# Nanobody mutations at the surface of a Rhodomicrobium SmpA/OmlA protein

The target is a lipoprotein SmpA/OmlA domain-containing protein from Rhodomicrobium.

Target sequence, possibly a single domain: MRRKLTVSTLAAISATALVLGVNSAASSSFDSQKWRSEAGNLTSSNSRHGMSLDLEKNVLRIGMTKDEVVSILGQPDGKKKTGAFIYDLGVGMIDLDFYVLEFDEAGKLKRFYFEPG

Starting nanobody, numbered sequentially along the chain: QVQLVESGGGLVQAGGSLRLSCVVSGSTEGADIFGWYRQAPGKQRELVAAIKRTGNTIYVDSVKGRFTISKDNAKKTVYLQMNSLKPEDTADYFCNLRKFLYDSEWVWGQGTQVTVSS

Backbone model:
Amino acid sequence: MRRKLTVSTLAAISATALVLGVNSAASSSFDSQKWRSEAGNLTSSNSRHGMSLDLEKNVLRIGMTKDEVVSILGQPDGKKKTGAFIYDLGVGMIDLDFYVLEFDEAGKLKRFYFEPG
Amino acid sequence: QVQLVESGGGLVQAGGSLRLSCVVSGSTEGADIFGWYRQAPGKQRELVAAIKRTGNTIYVDSVKGRFTISKDNAKKTVYLQMNSLKPEDTADYFCNLRKFLYDSEWVWGQGTQVTVSS
Repeated sequence: MRRKLTVSTLAAISATALVLGVNSAASSSFDSQKWRSEAGNLTSSNSRHGMSLDLEKNVLRIGMTKDEVVSILGQPDGKKKTGAFIYDLGVGMIDLDFYVLEFDEAGKLKRFYFEPG
Repeated sequence: QVQLVESGGGLVQAGGSLRLSCVVSGSTEGADIFGWYRQAPGKQRELVAAIKRTGNTIYVDSVKGRFTISKDNAKKTVYLQMNSLKPEDTADYFCNLRKFLYDSEWVWGQGTQVTVSS
């Protein structure tokens, strides 16, 4: 039943984001729309950097297809010759940072990691 | 394989301008980001500006409005135009290329010294 008793799920997400915001200088919950809106943003205001730990821990799964990845993260900002997807995280503490997704020959996600500059 | 050679450094008075050049030799396959970095004595090397293959640019706050990164693909050259120079811009300036082929690779130039006198 998804009545007004479950409406606080969105409010709880907002409250959780507020609590995480107080102590989340380094991390925040993943939000697909926010992630996609950062495409091409090389600045330190890029919110992807703060979401990358949650993305890695709770969203990405070995075996995801490229289509599933794109539906969540949007088009990659770049690709390696291997076909790996690269997402720009913007300027971190010292340098530009990236998030890399590697796929096997069947196009299934096999490895994903934060790559500092 | 790939080499980066910087030039254009030198001594300049505060308020002056310099244009640094970075000539790329060898294959640029997989090249994604060109950057200018600087290192002052006793300090860590820091990013100054970067330009993606797509043309997107980034500048650190201390140089915004004063420095401009650009590239000339036909000459395989990346430029850093430095205007309104300050003594705190004194450093060795390094060109950097990030390649994404099979692995991530970072290629560095040898650097060119910029000295800004007050």

Every structure and outcome here comes from computation, and no affinity has been measured.

## The CDR2 edge and the CDR3 loop

The first mutant carries Asn56→Arg in the binder's CDR2, where the asparagine hydrogen-bonds to the backbone of target Gly40. It comes out behind the starting design in the prediction. The complex cannot be modelled reliably, but a long, charged arginine may be a poor substitute for a short amide so close to the target's backbone.

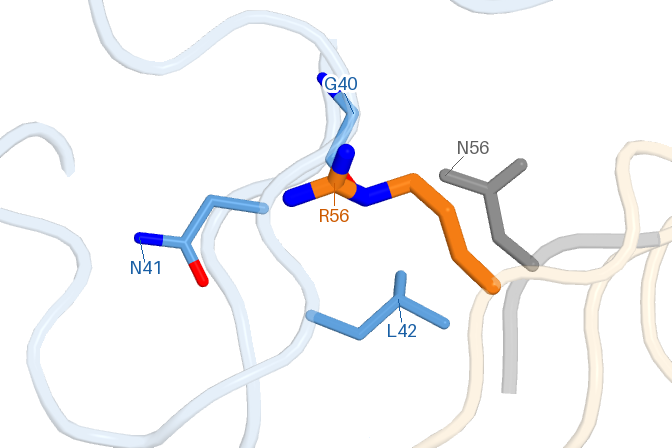
Asn56→Arg near target Gly40, Asn41 and Leu42, with the old side chain gray, the new one orange and target residues blue. These views use one predicted model apiece and draw its polar contacts as dashes; some don't hold up in repeat predictions, and the text doesn't count them.

The starting design remains the incumbent, the best so far. Its CDR3 residue Phe100 lies against target Lys80, Ile86 and Phe98, and the next mutation is Phe100→Leu. This is predicted to weaken binding greatly. No dependable binding mode emerges. Leucine is still hydrophobic, so the site probably asks for a particular shape as well.

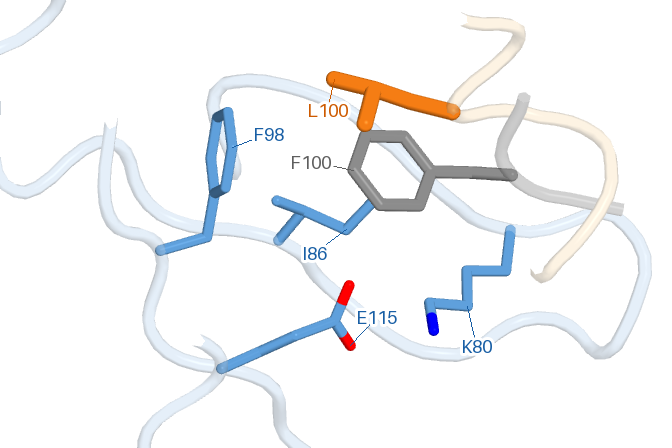
Phe100→Leu with target Lys80, Ile86, Phe98 and Glu115.

Tyr102→Asp replaces a CDR3 ring that rests on target Lys81 and Thr82. The mutant is inferior by the score. Aspartate only grazes target Lys80, Lys81 and Thr82, suggesting that a negative charge near lysines does not make up for the lost packing.

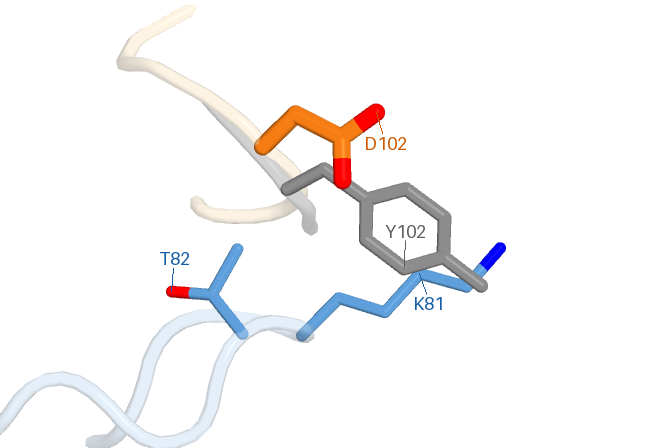
Tyr102→Asp beside target Lys81 and Thr82, with the old binder laid onto the new pose.

Binder Arg98, also in CDR3, just brushes target Leu96 and Phe98. With Arg98→His, the design comes out behind in the prediction, and its placement on the target becomes uncertain. Those faint contacts explain little, though histidine gives up both reach and a dependable positive charge.

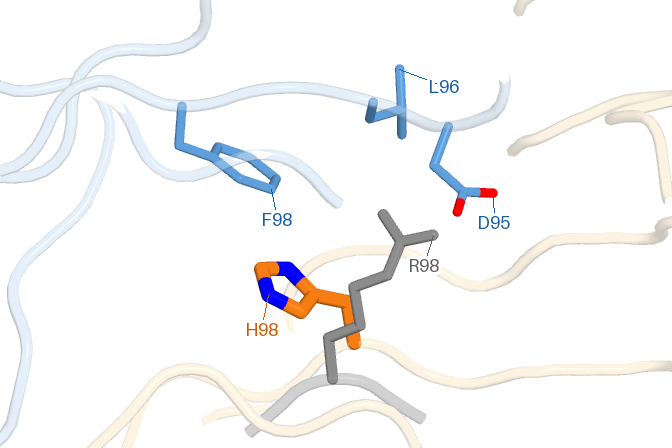
Arg98→His near target Asp95, Leu96 and Phe98.

## Charges and packing across the three loops

In CDR1, Glu29→Lys reverses the charge of a residue that forms a salt bridge with target Lys81. The mutant is far inferior by the score and yields no trustworthy complex. The likely cause is the loss of the ion pair, perhaps compounded by repulsion between the two lysines.

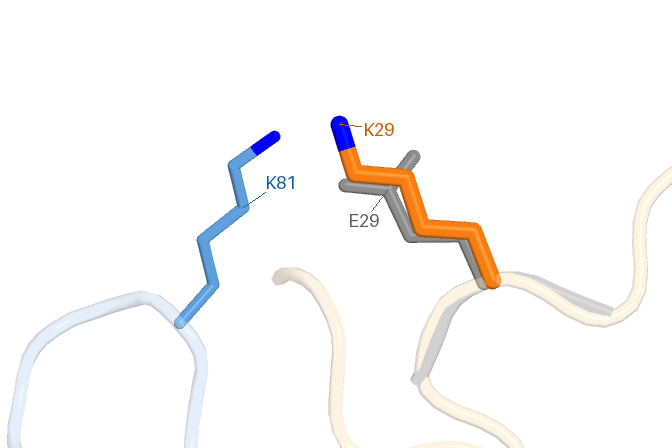
Glu29→Lys and target Lys81, with the mutant laid onto the earlier design's pose.

Ile58→Val trims one carbon from a CDR2 side chain nestled against target Leu42, Thr43 and Val91. The mutation is predicted to strengthen binding, and this mutant becomes the incumbent. Valine keeps all three partners, so the contacts do not explain the gain. The smaller branched side chain may simply fit more comfortably.

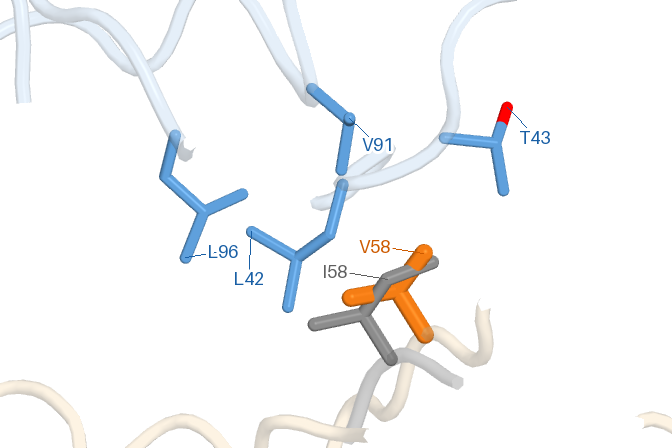
Ile58→Val among target Leu42, Thr43, Val91 and Leu96.

With Val58 carried forward, Asp103→Pro alters a CDR3 residue that has only glancing contact with target Lys80. It comes out far behind in the prediction, with no convincing docked arrangement. Proline restricts the backbone and removes its amide hydrogen, which could distort the loop that presents binder Phe100 and Tyr102.

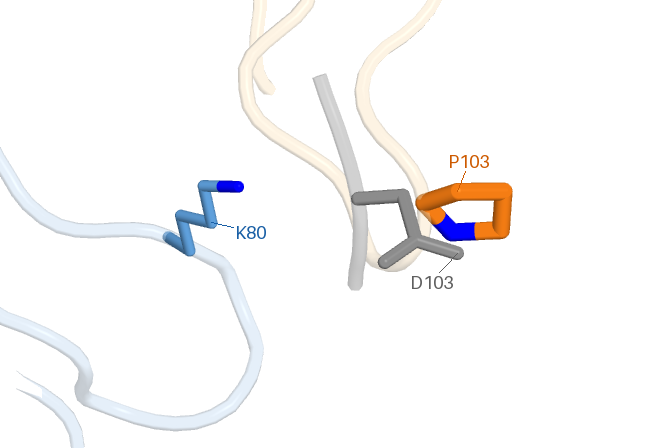
Asp103→Pro near target Lys80.

Ala31→Ser adds a hydroxyl at a CDR1 position that has no lasting contact with the target. The result is inferior by the score. Serine finds no steady partner either, but the interface shifts elsewhere. Binder Glu29 loses its salt bridge to target Lys81, and binder Asn56 stops packing on target Leu42. Binder Leu47 gains contact with target Leu96, and binder Asp32 leaves the like charge of target Asp88, evidently without repaying those losses.

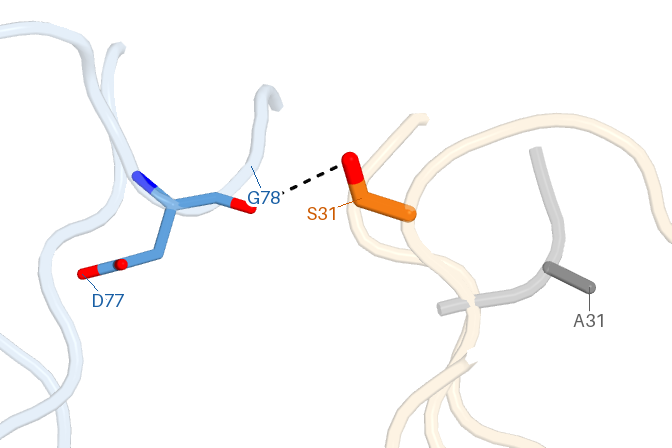
Ala31→Ser near target Asp77 and Gly78, with the old binder laid onto the new pose.

Tyr102→Arg puts a positive charge in place of the ring lying on target Lys81 and Thr82. Binding is predicted to weaken. Arginine keeps only the Thr82 contact, although binder Phe100 gains a backbone hydrogen bond with target Lys81 and binder Asp32 again moves away from target Asp88. Tyrosine probably makes a better neighbor for the lysine than another cation does.

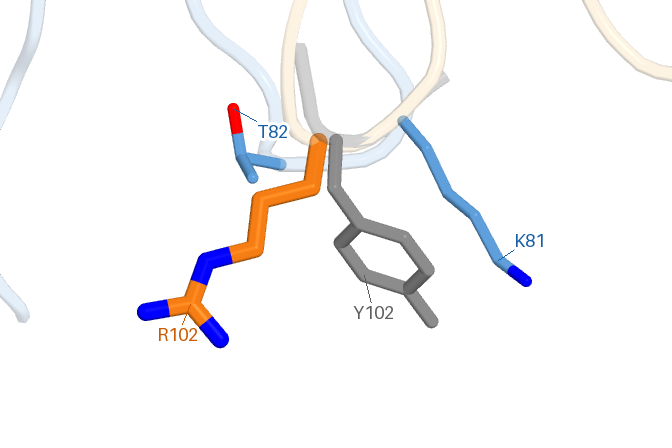
Tyr102→Arg beside target Lys81 and Thr82.

Glu29→Gly removes the side chain that pairs with target Lys81. This mutant falls far behind the incumbent in the prediction, and the model cannot settle on a complex. Glycine may loosen CDR1, but it shares one thing with the lysine mutant: both lack the salt bridge. That points to the acid itself as important.

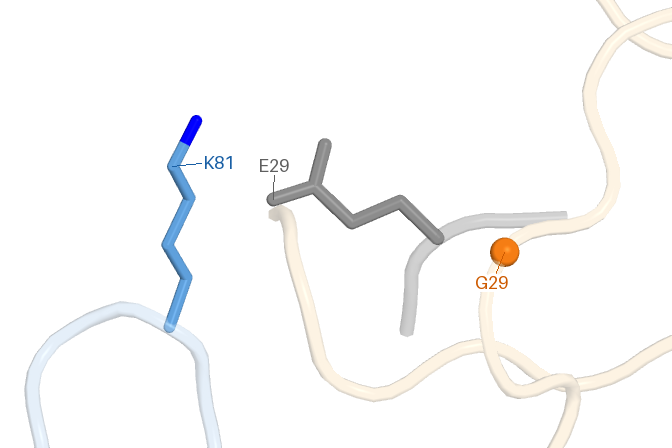
Glu29→Gly opposite target Lys81.

## CDR3 against the target's Phe98 and Glu115

In the Val58 incumbent, binder Arg98 is modelled lying against target Phe98 and forming a salt bridge with target Glu115. The mutation Arg98→Lys is far superior by the score and gives a new incumbent. Lysine pairs with target Asp95 instead and packs on target Leu96 and Phe98, while binder Trp106 gains contact with target Phe98 and Glu115. A plausible reading is that lysine retains the charge and reach that histidine lacks, while its slimmer tip leaves room for the tryptophan.

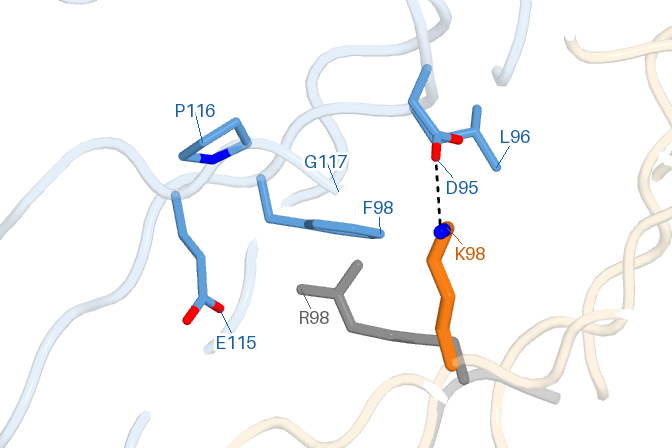
Arg98→Lys with target Asp95, Leu96, Phe98, Glu115, Pro116 and Gly117.

The incumbent now holds Val58 and Lys98, and its Trp106 covers target Phe98, Glu115 and Gly117. Trp106→Arg is predicted to weaken binding sharply. Arginine makes a salt bridge with target Glu115 but gives up the ring's packing. Binder Glu29 also loses its hold on target Lys81, and binder Phe100 loses target Lys80. One new ion pair seems a poor exchange for a broad aromatic surface.

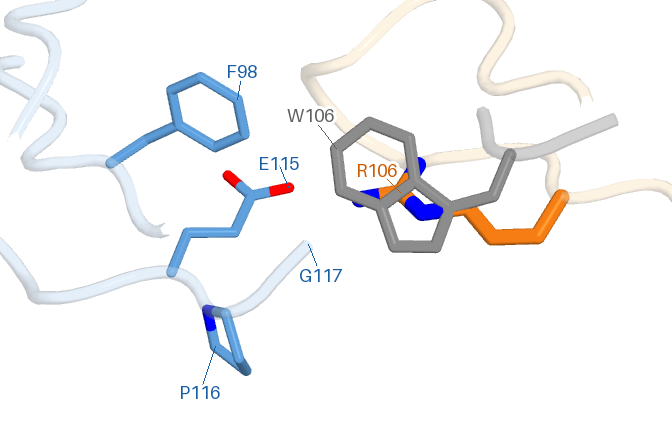
Trp106→Arg with target Phe98, Glu115, Pro116 and Gly117.

## CDR3 along the target's Lys80 and Lys81

Tyr102→Phe removes only the hydroxyl from the ring that sits on target Lys81 and Thr82. It comes out behind in the prediction. Phenylalanine keeps both contacts, while binder Glu29 stops packing against target Lys81. The hydroxyl may help organize this corner, although no hydrogen bond from it is evident to account for the difference.

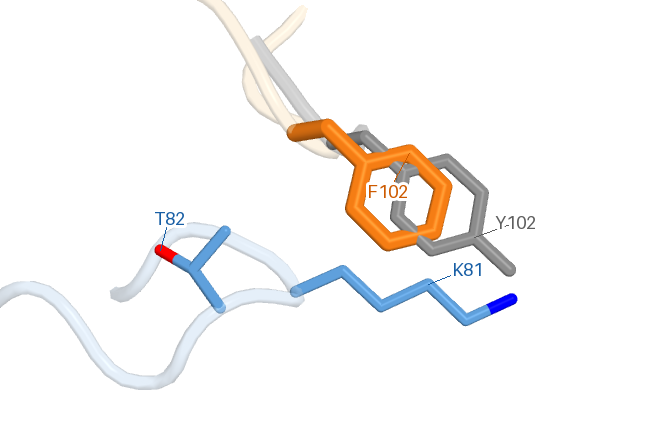
Tyr102→Phe beside target Lys81 and Thr82, with the old binder laid onto the new pose.

Phe100→Ile sets a branched aliphatic side chain where the ring meets target Lys80, Ile86 and Phe98. By the score, the mutant is inferior. Isoleucine still packs on target Ile86 and Phe98, but meets Lys80 through a backbone hydrogen bond. Binder Leu101 shifts its packing from target Lys81 to Gly78, and binder Trp106 loses target Glu115. As with leucine, a smaller hydrophobic group appears unable to stand in for the flat ring.

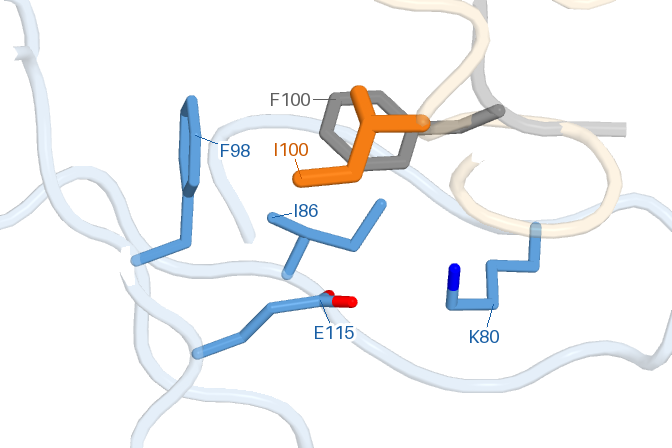
Phe100→Ile with target Lys80, Ile86, Phe98 and Glu115.

Asp103→Ala removes the acid that skims target Lys80. The prediction puts this mutant about level with the incumbent, which stays in place. Alanine touches the lysine just as lightly. The charge therefore seems dispensable, supporting the idea that proline's penalty arises in the backbone.

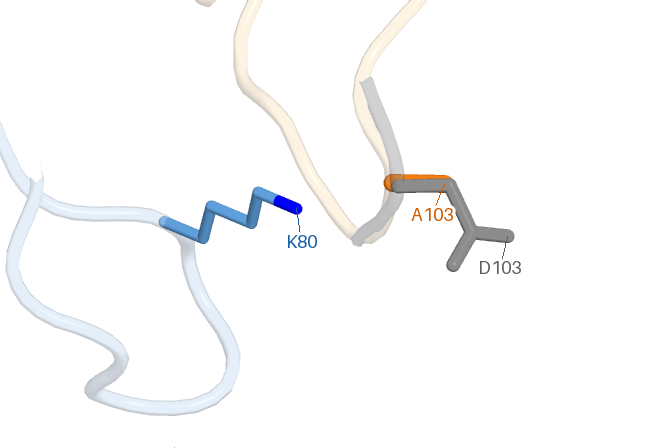
Asp103→Ala near target Lys80.

Binder Leu101 both packs on target Lys81 and shares a backbone-to-backbone hydrogen bond with it. Leu101→Gln leaves predicted binding essentially unchanged, and the incumbent is kept. Glutamine loses the packing but preserves the hydrogen bond, so the main chain probably does most of the work here.

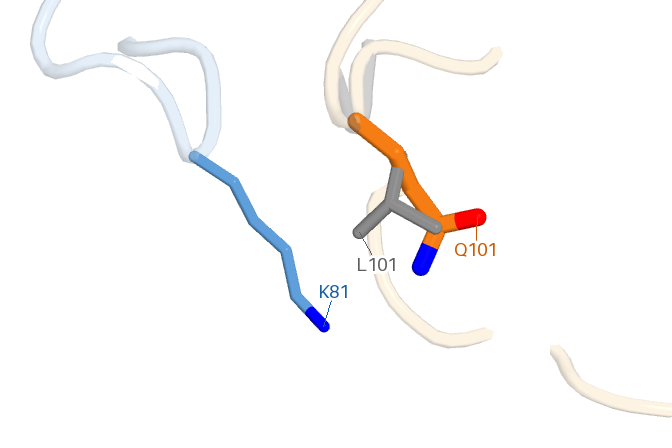
Leu101→Gln beside target Lys81.

Phe100→Ser swaps the ring lying against target Lys80, Ile86 and Phe98 for a small polar group. The mutant comes out far behind in the prediction. Serine makes no stable contact with the target. Binder Glu29 loses its salt bridge and packing with target Lys81, and binder Leu101 also stops packing there, although binder Leu47 picks up target Leu96. Phe100 thus appears to anchor its neighbors as well as itself.

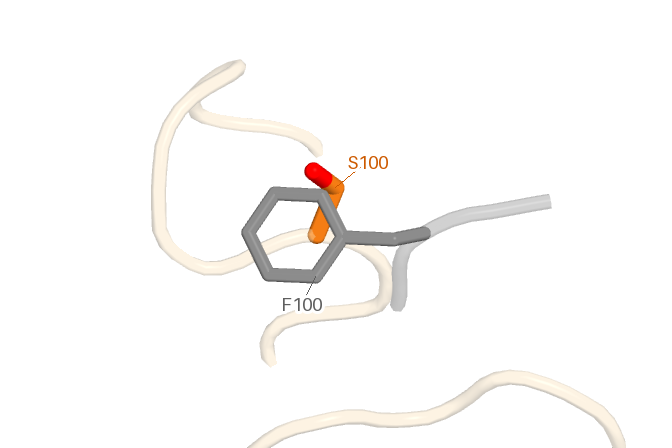
Phe100→Ser, with the old binder laid onto the new pose and no target residue close enough to draw.

## The interface as a whole

The best design carries Ile58→Val and Arg98→Lys. It is far superior to the starting nanobody by the score, and its interface is modelled with confidence.

Final sequence: QVQLVESGGGLVQAGGSLRLSCVVSGSTEGADIFGWYRQAPGKQRELVAAIKRTGNTVYVDSVKGRFTISKDNAKKTVYLQMNSLKPEDTADYFCNLKKFLYDSEWVWGQGTQVTVSS

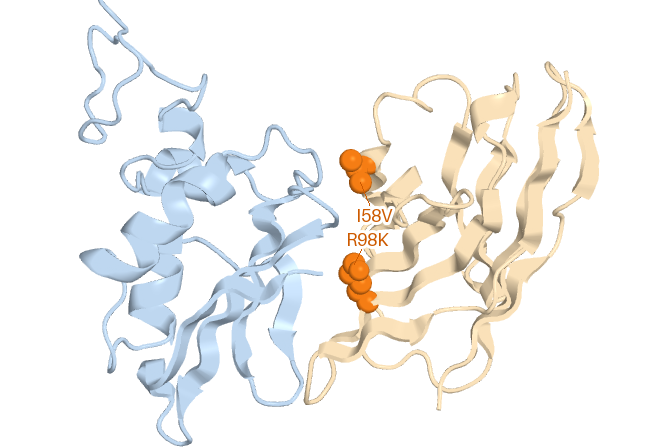
The whole final complex, with the target pale blue, the binder pale orange and the side chains that differ from the start as orange spheres.

The predictions favor a binder that surrounds target Phe98 with well-fitted side chains. Phenylalanine at binder position 100 spans target Lys80, Ile86 and Phe98, and tryptophan at 106 covers target Phe98, Glu115 and Gly117. Lysine at 98 lies along target Leu96 and Phe98 and pairs with target Asp95. Around target Lys81, the predictions favor an acid at binder position 29, tyrosine at 102 and a backbone hydrogen bond from 101. In CDR2, they prefer a compact valine at 58 and asparagine over arginine at 56.

Other modelled contacts are never mutated, so their value is untested. These include binder Ile33 with target Leu96 and Phe98, binder Tyr37 with target Asp95, binder Lys52 with target Asp88, and binder Ser104 with target Lys80 and Glu115.

The binder tolerates glutamine at 101 and alanine at 103 without a predicted gain. The predictions argue against shrinking Phe100, trading Tyr102 or Trp106 for a charge, or removing the acid at 29. They also disfavor histidine at 98, phenylalanine at 102, proline at 103 and serine at 31, which shows that even positions with little or no target contact can matter.